Mutations in a minibinder designed against a Butyrivibrio phosphoribosyltransferase

A tryptophan on a helical stretch of the target was the most distinctive residue of the site examined here. It lay among leucine, isoleucine, methionine and phenylalanine side chains, with lysines and an arginine around the margins. The target was a phosphoribosyltransferase from an uncultured Butyrivibrio species, possibly a single domain of that protein, and the binder was a helical miniprotein of 69 residues. All structures and binding outcomes described below were computed, and none was measured.

Target sequence: MITDKSDIKVSFKTTYEIEQDCKLWAKEIASAFKPSLIVFVAKSGFLFARPMSEYFNCPIVDVIASREDNKAKDLVKKIIPWMPKFLLAYMLKKRVSKPSYHEKSNRIVRGTSRFDRIDLEKYDNILLVDDSVDTGWSLLRVQEYLEDKGIKGKYKTASYCVLSESENRVKVDFCRFKDQIVITATSRYSNEHKKFLNDYIGWKNESDAIIEDECKNLC

Starting binder sequence: SEPAQRRRARRLIREAEDAIPFLARKGQDPRVIQVARLIRALALEHPTNPALLNFAEEFMEYVDYVRAQ

Structure prediction before any mutation:
């Protein structure tokens, strides 16, 4: 059993709190790194990338990183509505403290239509944004994917939450909270989750239409 | 394996059954007790689902914490 080393805090923040904090965080990042493009890990990275992009006044695009094996979790979703916050916090703290949680697992990374259409080499400084880096396997695979797309040495990484265990595998250049789990609208445990998903889908649909129009105009 | 998962499920079902009256005696939040009931019902219906059984074991860690208080 991991005892003192499982001192991971769990907290809850509203979408409004995250938006305000990410603007402050972007200001702090700007003193060291001024991105011309944000690439975020969909879907959850959207919550953080959007307010940051408003500060930097730069576009955002997304990539998808997914696990191979998600169907078994559908039954647990039936239990989630009954979980009080203190039970959820206890269980998540214990889960991420276990060595088995941090074992290597496969990630599949792909671009979205927006990501595939942009010319990454036209951007000098790229900020890769994720909501949390727990194990580091997802971020590691995303970095490999982006480097295969030709942005070697042009990007830095930012994650709102980082668990120290992930530092065995990846370095995150900008971290807001270390060894904390912040439950936000990106989590199905939040009552803001449905609105978050709708906001992401709305942005995605609007952005796809804008890119399509620009392609037509340039032809 | 499937036989191992069924043995695991039977154990977790018994643990959930025992936890329900225990948590009630400890004055635990009714929602915690309802989680125990749902675990029991779902494990009976889906005894080989690994995500459910993993979640059930994590919940039983909370029950053990309550017992230690």
């Amino acid at each position: 059993m991991i005892t003192d080393k499982s001192d991971i805090k769990v907290s809850f923040k509203t979408t409004y709190e995250i938006e305000q904090d990410c603007k402050l965080w972007a200001k702090e990042i700007a003193s060291a790194f001024k991105p011309s493009l944000i690439v975020f890990v969909a879907k959850s990275g959207f919550l953080f990338a959007r307010p940051m992009s408003e500060y930097f006044n730069c576009p955002i695009v997304d990539v998808i990183a997914s696990r191979e094996d998600n169907k078994a979790k559908d039954l647990v979703k039936k239990i989630i509505p009954w979980m009080p916050k203190f039970l959820l916090a206890y269980m998540l703290k214990k889960r991420v403290s276990k060595p088995s949680y941090h074992e290597k697992s496969n990630r599949i990374v792909r671009g979205t239509s927006r990501f595939d259409r942009i010319d990454l080499e036209k951007y000098d400084n790229i900020l890769l944004v994720d909501d949390s880096v727990d194990t580091g396997w997802s971020l590691l695979r995303v970095q490999e994917y982006l480097e295969d797309k030709g942005i070697k040495g042009k990007y830095k990484t930012a994650s709102y939450c980082v668990l120290s265990e992930s530092e065995n595998r990846v370095k995150v250049d900008f971290c807001r909270f270390k060894d904390q789990i912040v439950i936000t609208a990106t989590s199905r445990y939040s009552n803001e989750h449905k609105k978050f998903l709708n906001d992401y889908i709305g942005w995605k649909n609007e952005s796809d239409a804008i890119i399509e129009d620009e392609c037509k105009n340039l032809c | 394996s499937e036989p191992a998962q069924r043995r695991r499920a039977r154990r977790l079902i018994r643990e959930a059954e025992d936890a329900i009256p225990f948590l009630a005696r400890k004055g635990q939040d009714p929602r915690v007790i309802q989680v125990a009931r749902l675990i029991r019902a779902l494990a009976l219906e889906h005894p080989t689902n690994p995500a459910l059984l993993n979640f059930a074991e994590e919940f039983m860690e909370y029950v053990d914490y309550v017992r230690a208080q």

In the starting model, the binder's second helix lay along target residues Lys78, Ile79, Trp82, Met83, Pro84 and Phe86. Its third helix faced Val76, Leu87, Tyr90 and Met91 and reached the charged Arg95 and Lys98, while the loop between these helices met Ala72 and Leu75. Each round mutated the running best, initially the starting design, and was compared with it. All mutations were in the binder.

(1) Gln34Lys was computed to be neutral. On the second helix, the glutamine had rested against target Trp82, and the lysine did the same. Both side chains have a run of methylene groups that can lie across an indole ring, which may explain why they were interchangeable here. The starting design remained the running best.

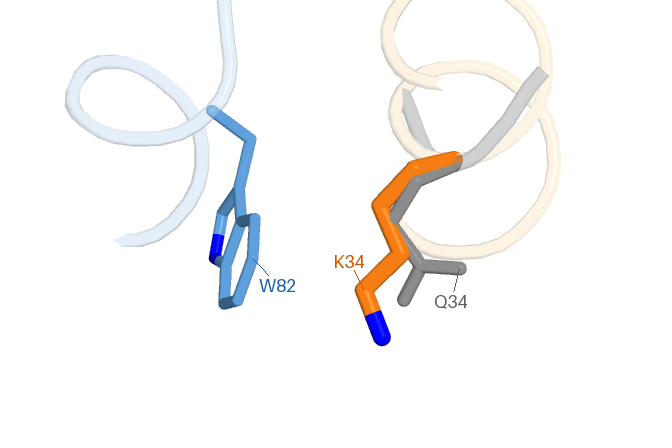
Gln34Lys beside target Trp82, with the old side chain in gray, the new one in orange and target residues in blue. These views use one predicted model apiece and draw its polar contacts as dashes; a bond that most other predictions lack is treated as absent in the text.

(2) Val32Leu made no appreciable computed difference. The valine, also on the second helix, touched target Phe86, and the longer leucine reached both Phe86 and Leu87. Elsewhere, binder Phe59 lost contact with target Met91, so hydrophobic contact may have been redistributed more than increased. The mutation was not kept.

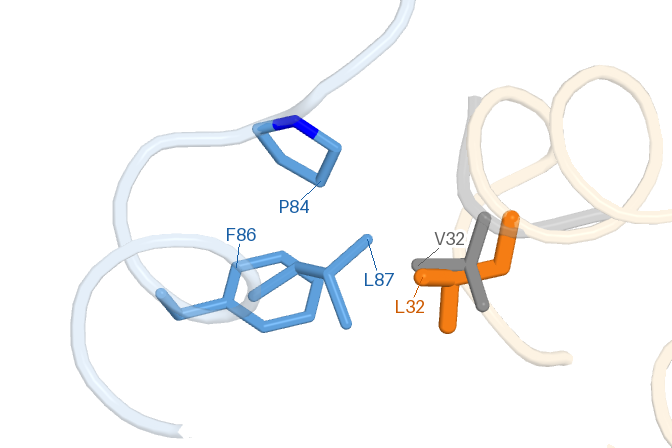
Val32Leu with target Pro84, Phe86 and Leu87.

(3) Val35Ile + Phe55Tyr was computed to be favorable and became the running best. On the second helix, Ile35 retained the valine's contacts with target Ile79, Trp82 and Met83, bringing an extra carbon to that nonpolar patch. On the third, Tyr55 stayed against target Val76, Ile79 and Met91, no longer touched Met83 in this model, and formed a hydrogen bond to Tyr189. Binder Arg31 also reached Trp82, whereas the hydrogen bond from binder Asn49 to the target's Ala72 backbone disappeared, as did the contacts of binder Ala51 with Lys73 and Phe59 with Met91. Fuller packing and a well-placed hydroxyl were both plausible contributors, and this round could not separate them.

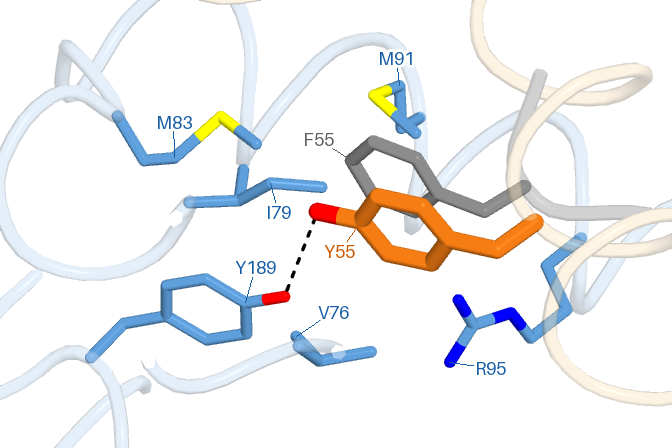
Phe55Tyr with target Val76, Ile79, Met83, Met91, Arg95 and Tyr189.

(4) For Leu38Glu + Glu58Lys, the computed effect was strongly unfavorable, and the pair was discarded. No reliable bound arrangement was obtained, leaving only the earlier contacts to interpret. Leu38, on the second helix, had lain against target Ile79 and Trp82, where a carboxylate would be poorly accommodated. Glu58, on the third, had formed a salt bridge with target Arg95, which a lysine would be expected to repel. Either mutation, or both, could have been responsible.

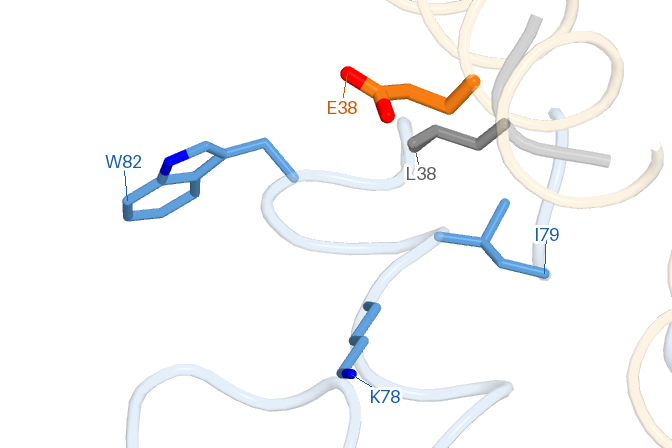
Leu38Glu with target Lys78, Ile79 and Trp82.

(5) Arg31Met + Val32Leu was computed to be strongly unfavorable and was not retained. Near the start of the second helix, Arg31 had touched target Trp82 and Pro84, and Val32 had touched Phe86; the mutant could not be placed on the target with confidence. Because Val32Leu alone had been neutral in round 2, suspicion fell on the loss of arginine, although that comparison involved a different background. Arginine can offer its stem to a nonpolar surface while keeping its charged tip in water, a combination that methionine lacks.

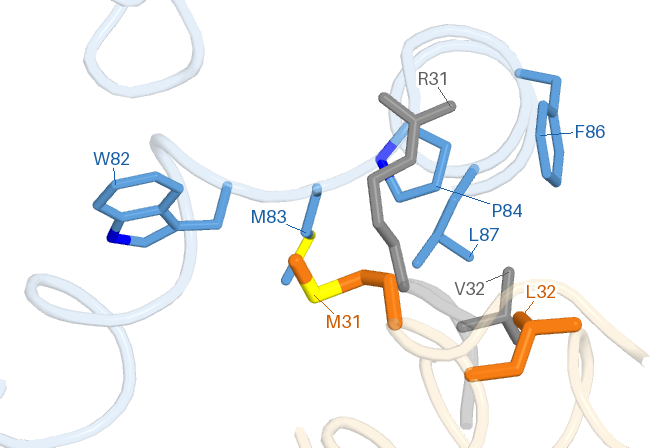
Arg31Met + Val32Leu with target Trp82, Met83, Pro84, Phe86 and Leu87.

(6) Gln34Lys + Asn49Asp was computed to be favorable, and both mutations were carried forward. Lys34 stayed on target Trp82, and Asp49, in the loop before the third helix, stayed on Leu75. Binder Arg31 and Ala51 lost their contacts with Trp82 and Ala72, respectively, so the contacts did not explain the gain. The aspartate may have suited the positive charge of nearby target Lys71 and Lys73, although no salt bridge appeared. The neutral result in round 1 pointed toward Asp49, but that mutation was never tested alone.

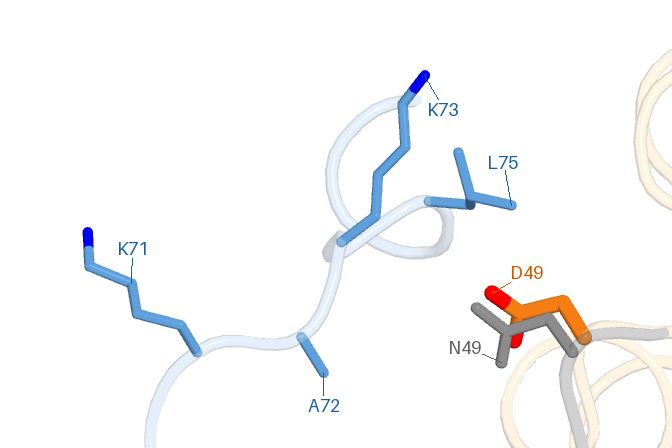
Asn49Asp with target Lys71, Ala72, Lys73 and Leu75.

(7) Tyr65Phe left the computed outcome essentially unchanged, and the tyrosine was retained. Late in the third helix, either ring lay against target Tyr90. The hydroxyl therefore appeared dispensable, with the aromatic ring supplying the contact.

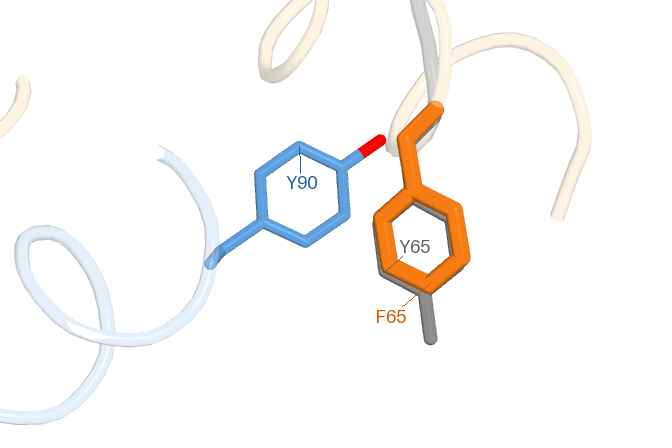
Tyr65Phe beside target Tyr90.

(8) The combination Arg31Phe + Leu42Phe was computed to be strongly unfavorable and was dropped. The model gave no dependable position for the binder. Previously, Arg31 had touched target Pro84, and Leu42, farther along the second helix, had fitted against Lys78 and Ile79. Rigid, bulky rings may have crowded either end of this helix. As in round 5, a large setback accompanied a hydrophobic replacement of Arg31, but again a second mutation was present.

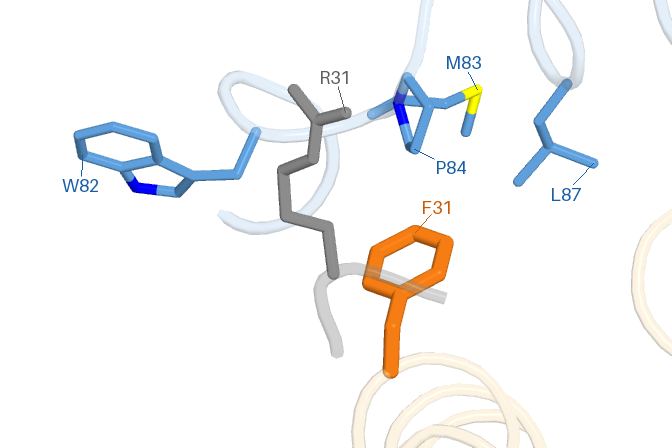
Arg31Phe with target Trp82, Met83, Pro84 and Leu87.

(9) Leu38Phe on its own was computed to be unfavorable, so the leucine stayed. The phenylalanine preserved the contacts with target Ile79 and Trp82 and extended to Lys78. However, binder Leu42, a helical turn away, lost Lys78 and Ile79, and binder Asp49 lost Leu75. New contacts from binder Arg31 to Trp82, Leu52 to Ala72 and Glu58 to Arg95 evidently did not compensate. The larger ring seemed to gain its reach by disturbing the fit of its neighbors.

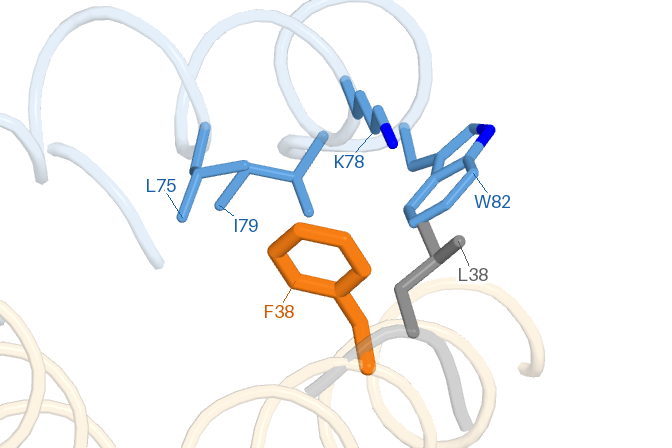
Leu38Phe with target Leu75, Lys78, Ile79 and Trp82.

(10) Asp29Phe + Tyr62Phe had a strongly unfavorable computed effect and was set aside. Asp29, in the loop leading into the second helix, had touched target Phe86, while Tyr62 on the third helix had spanned Phe86, Leu87 and Tyr90. No trustworthy complex emerged for the mutant. An aspartate just before a helix often caps it, so its replacement may have unsettled the binder itself. A role for the Tyr62 hydroxyl could not be excluded, although it had made no hydrogen bond to the target.

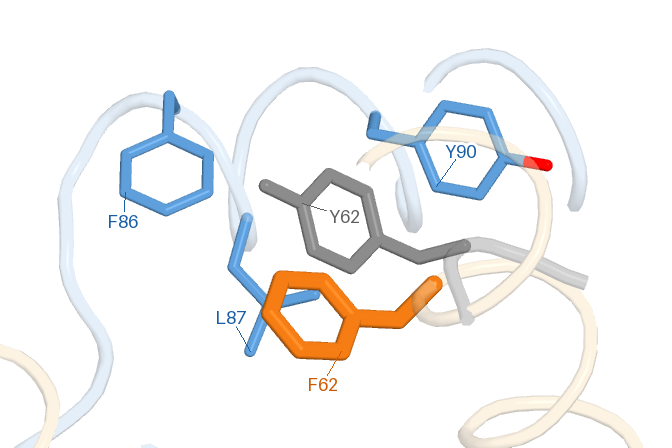
Tyr62Phe with target Phe86, Leu87 and Tyr90.

(11) Lys34Gln + Ile35Val, which restored two starting residues, was computed to be unfavorable and was not adopted. Gln34 still touched target Trp82, and Val35 still touched Ile79, Trp82 and Met83. Binder Phe59 regained Met91, while Tyr55 lost a contact with Met83 that was present in the running best. Since glutamine and lysine had been equivalent in round 1, the smaller valine was the likelier cause, perhaps because it filled the same patch less completely.

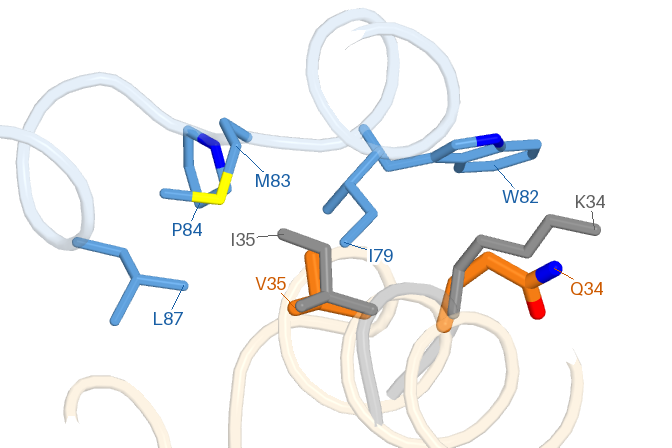
Lys34Gln + Ile35Val with target Ile79, Trp82, Met83, Pro84 and Leu87.

(12) Ile39Asn + Asp49Asn was computed to be unfavorable, leaving the running best as it was. Position 39, on the second helix, only grazed target Ile79 with either side chain. Asn49 shifted from Leu75 to Ala72 and recovered the hydrogen bond to that residue's backbone. Binder Ala51 gained Ala72 and Lys73, and Leu52 gained Val76, while Leu42 lost Lys78. Additional contacts thus did not ensure a better design. Removing the charge at position 49 may have been costly, or a polar residue at position 39 may have weakened the binder's own packing.

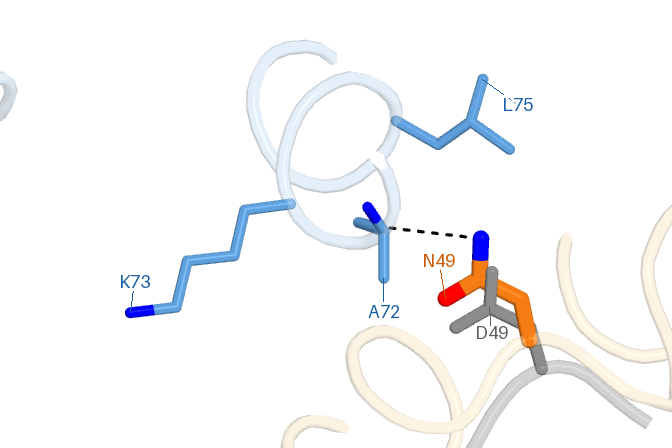
Asp49Asn with target Ala72, Lys73 and Leu75.

(13) The single mutation Pro3Arg was computed to be favorable and entered the running best. Neither residue, near the beginning of the first helix, made a persistent contact with the target, and the rest of the interface was unchanged. The contacts therefore offered no explanation. An indirect effect on the binder's helix or overall charge was possible but remained conjecture.

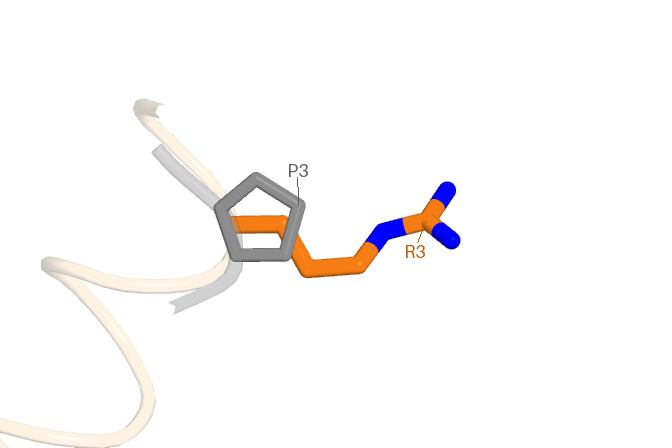
Pro3Arg, with no target residue near enough to be drawn.

(14) With Lys34Met + Tyr65Ile, the computed result was unfavorable, and neither mutation was kept. Met34 maintained the contact with target Trp82, which binder Arg31 now also touched. Ile65, however, scarcely reached target Tyr90, against which the tyrosine ring had rested. A short, branched side chain was plausibly a poor substitute for that ring, although the methionine may have contributed as well.

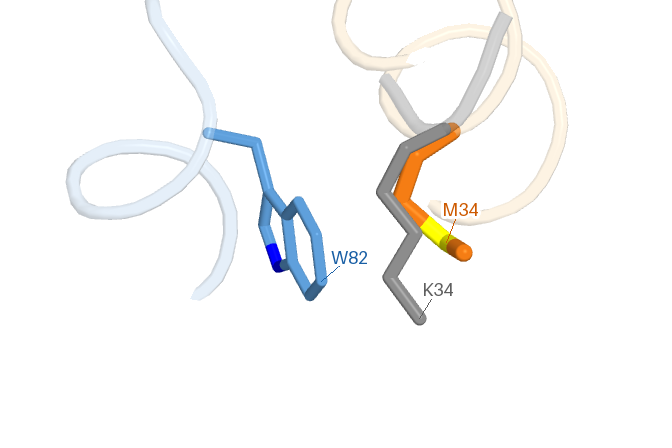
Lys34Met beside target Trp82.

(15) Glu58Val + Tyr65Ile was computed to be unfavorable and was rejected. Val58 exchanged the salt bridge with target Arg95 for nonpolar contacts with Met91, Lys94 and Arg95. Binder Tyr55 gained Arg95 but lost Met83 and its hydrogen bond to Tyr189, and binder Phe59 gained Met91. Ile65 did reach Tyr90 this time, so separation from that ring could not explain both setbacks involving isoleucine. The added packing apparently failed to replace the lost polar interactions, but the cost could not be divided between the mutations.

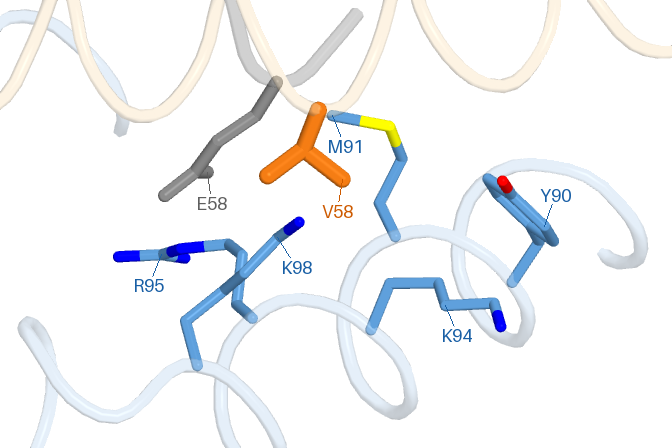
Glu58Val with target Tyr90, Met91, Lys94, Arg95 and Lys98.

(16) Lys34Thr was computed to be about neutral, and the lysine was retained. The threonine still touched target Trp82, although binder Leu42 lost Lys78 and Tyr55 lost Met83. Together with round 1, this suggested that position 34 required neither a positive charge nor a long side chain.

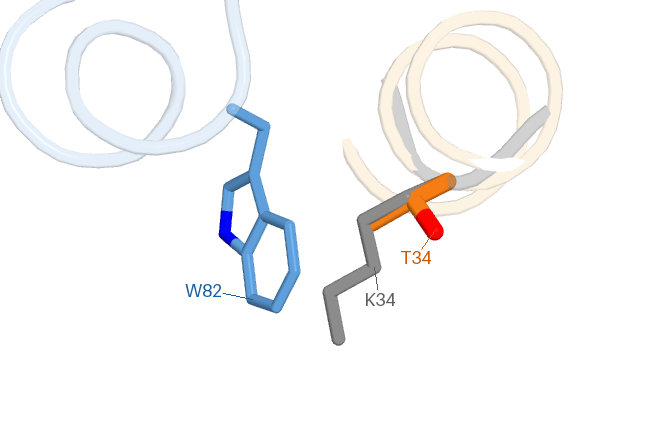
Lys34Thr beside target Trp82.

(17) Met60Phe had no clear computed effect and was not carried forward. Although this position lay on the third helix between interface residues, neither side chain engaged the target consistently. The ring was presumably tolerated because it pointed away from the site.

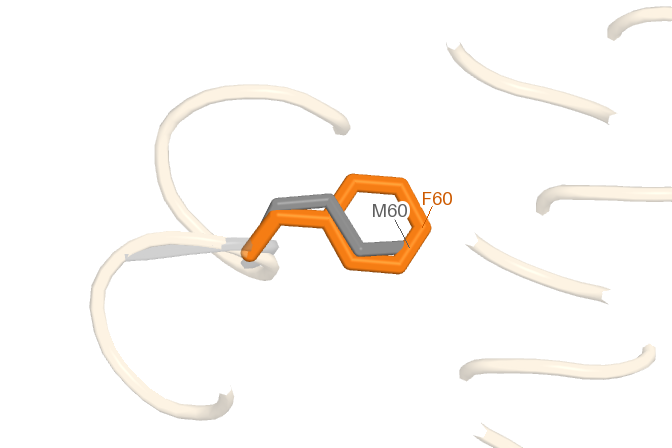
Met60Phe, with no target residue within drawing range.

(18) Leu42Pro was computed to be unfavorable, and the running best stood. The leucine's contacts with target Lys78 and Ile79 gave way to a proline contact with Leu75. Binder His46 and Asp49 both lost Leu75, and Tyr55 lost Met83, although Arg31 gained Trp82 and Glu58 packed more closely with Arg95. Proline lacks the backbone NH needed for helical hydrogen bonding, so it probably distorted the end of the second helix and displaced the following loop.

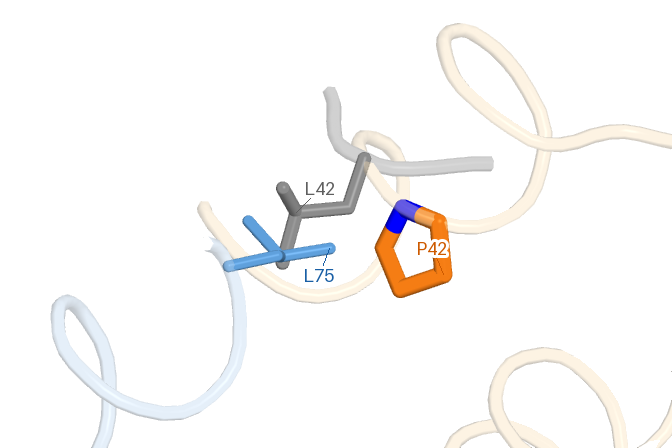
Leu42Pro beside target Leu75, with the previous binder superimposed on the new pose.

The best design overall was the one obtained in round 13, carrying Pro3Arg + Gln34Lys + Val35Ile + Asn49Asp + Phe55Tyr. It was computed to be far more favorable than the starting design, and its interface was predicted with confidence.

Final binder sequence: SERAQRRRARRLIREAEDAIPFLARKGQDPRVIKIARLIRALALEHPTDPALLNYAEEFMEYVDYVRAQ

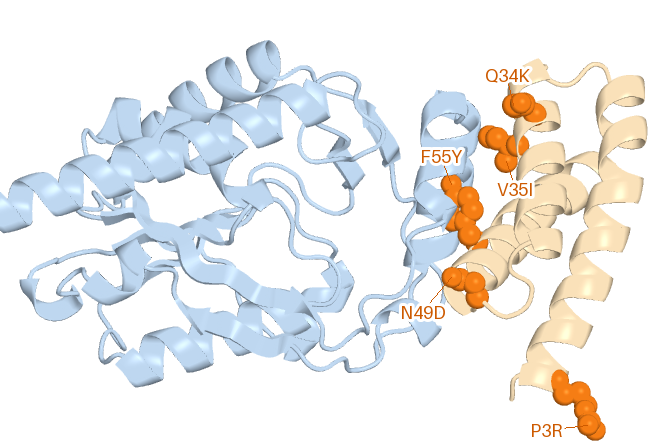
The final complex, with the target in pale blue, the binder in pale orange and side chains that differ from the start as orange spheres.

Taken together, the predictions favored a binder with closely fitted aliphatic side chains along its second helix: isoleucine at 35 and leucine at 38 against the target's Ile79 and Trp82, and leucine at 42 against Lys78 and Ile79. On the third helix, the best model used aromatic rings, with Tyr55 covering a hydrophobic patch and hydrogen bonding to target Tyr189, Phe59 and Tyr62 meeting Leu87, and position 65 facing Tyr90 as either tyrosine or phenylalanine. Acidic residues appeared to suit the basic rim, with binder Glu58 paired to Arg95, Glu61 paired to Lys98 and Asp49 near the lysine-bearing loop. Binder position 34 accepted glutamine, lysine or threonine, and arginine was favored over proline at position 3 for reasons the interface did not reveal.

The predictions argued most directly against phenylalanine at binder position 38 and proline at 42. On the weaker evidence of paired mutations, they also disfavored a charge at 38, phenylalanine at 42, loss of the acid at 58, isoleucine at 65 and hydrophobic replacement of Asp29 or Arg31.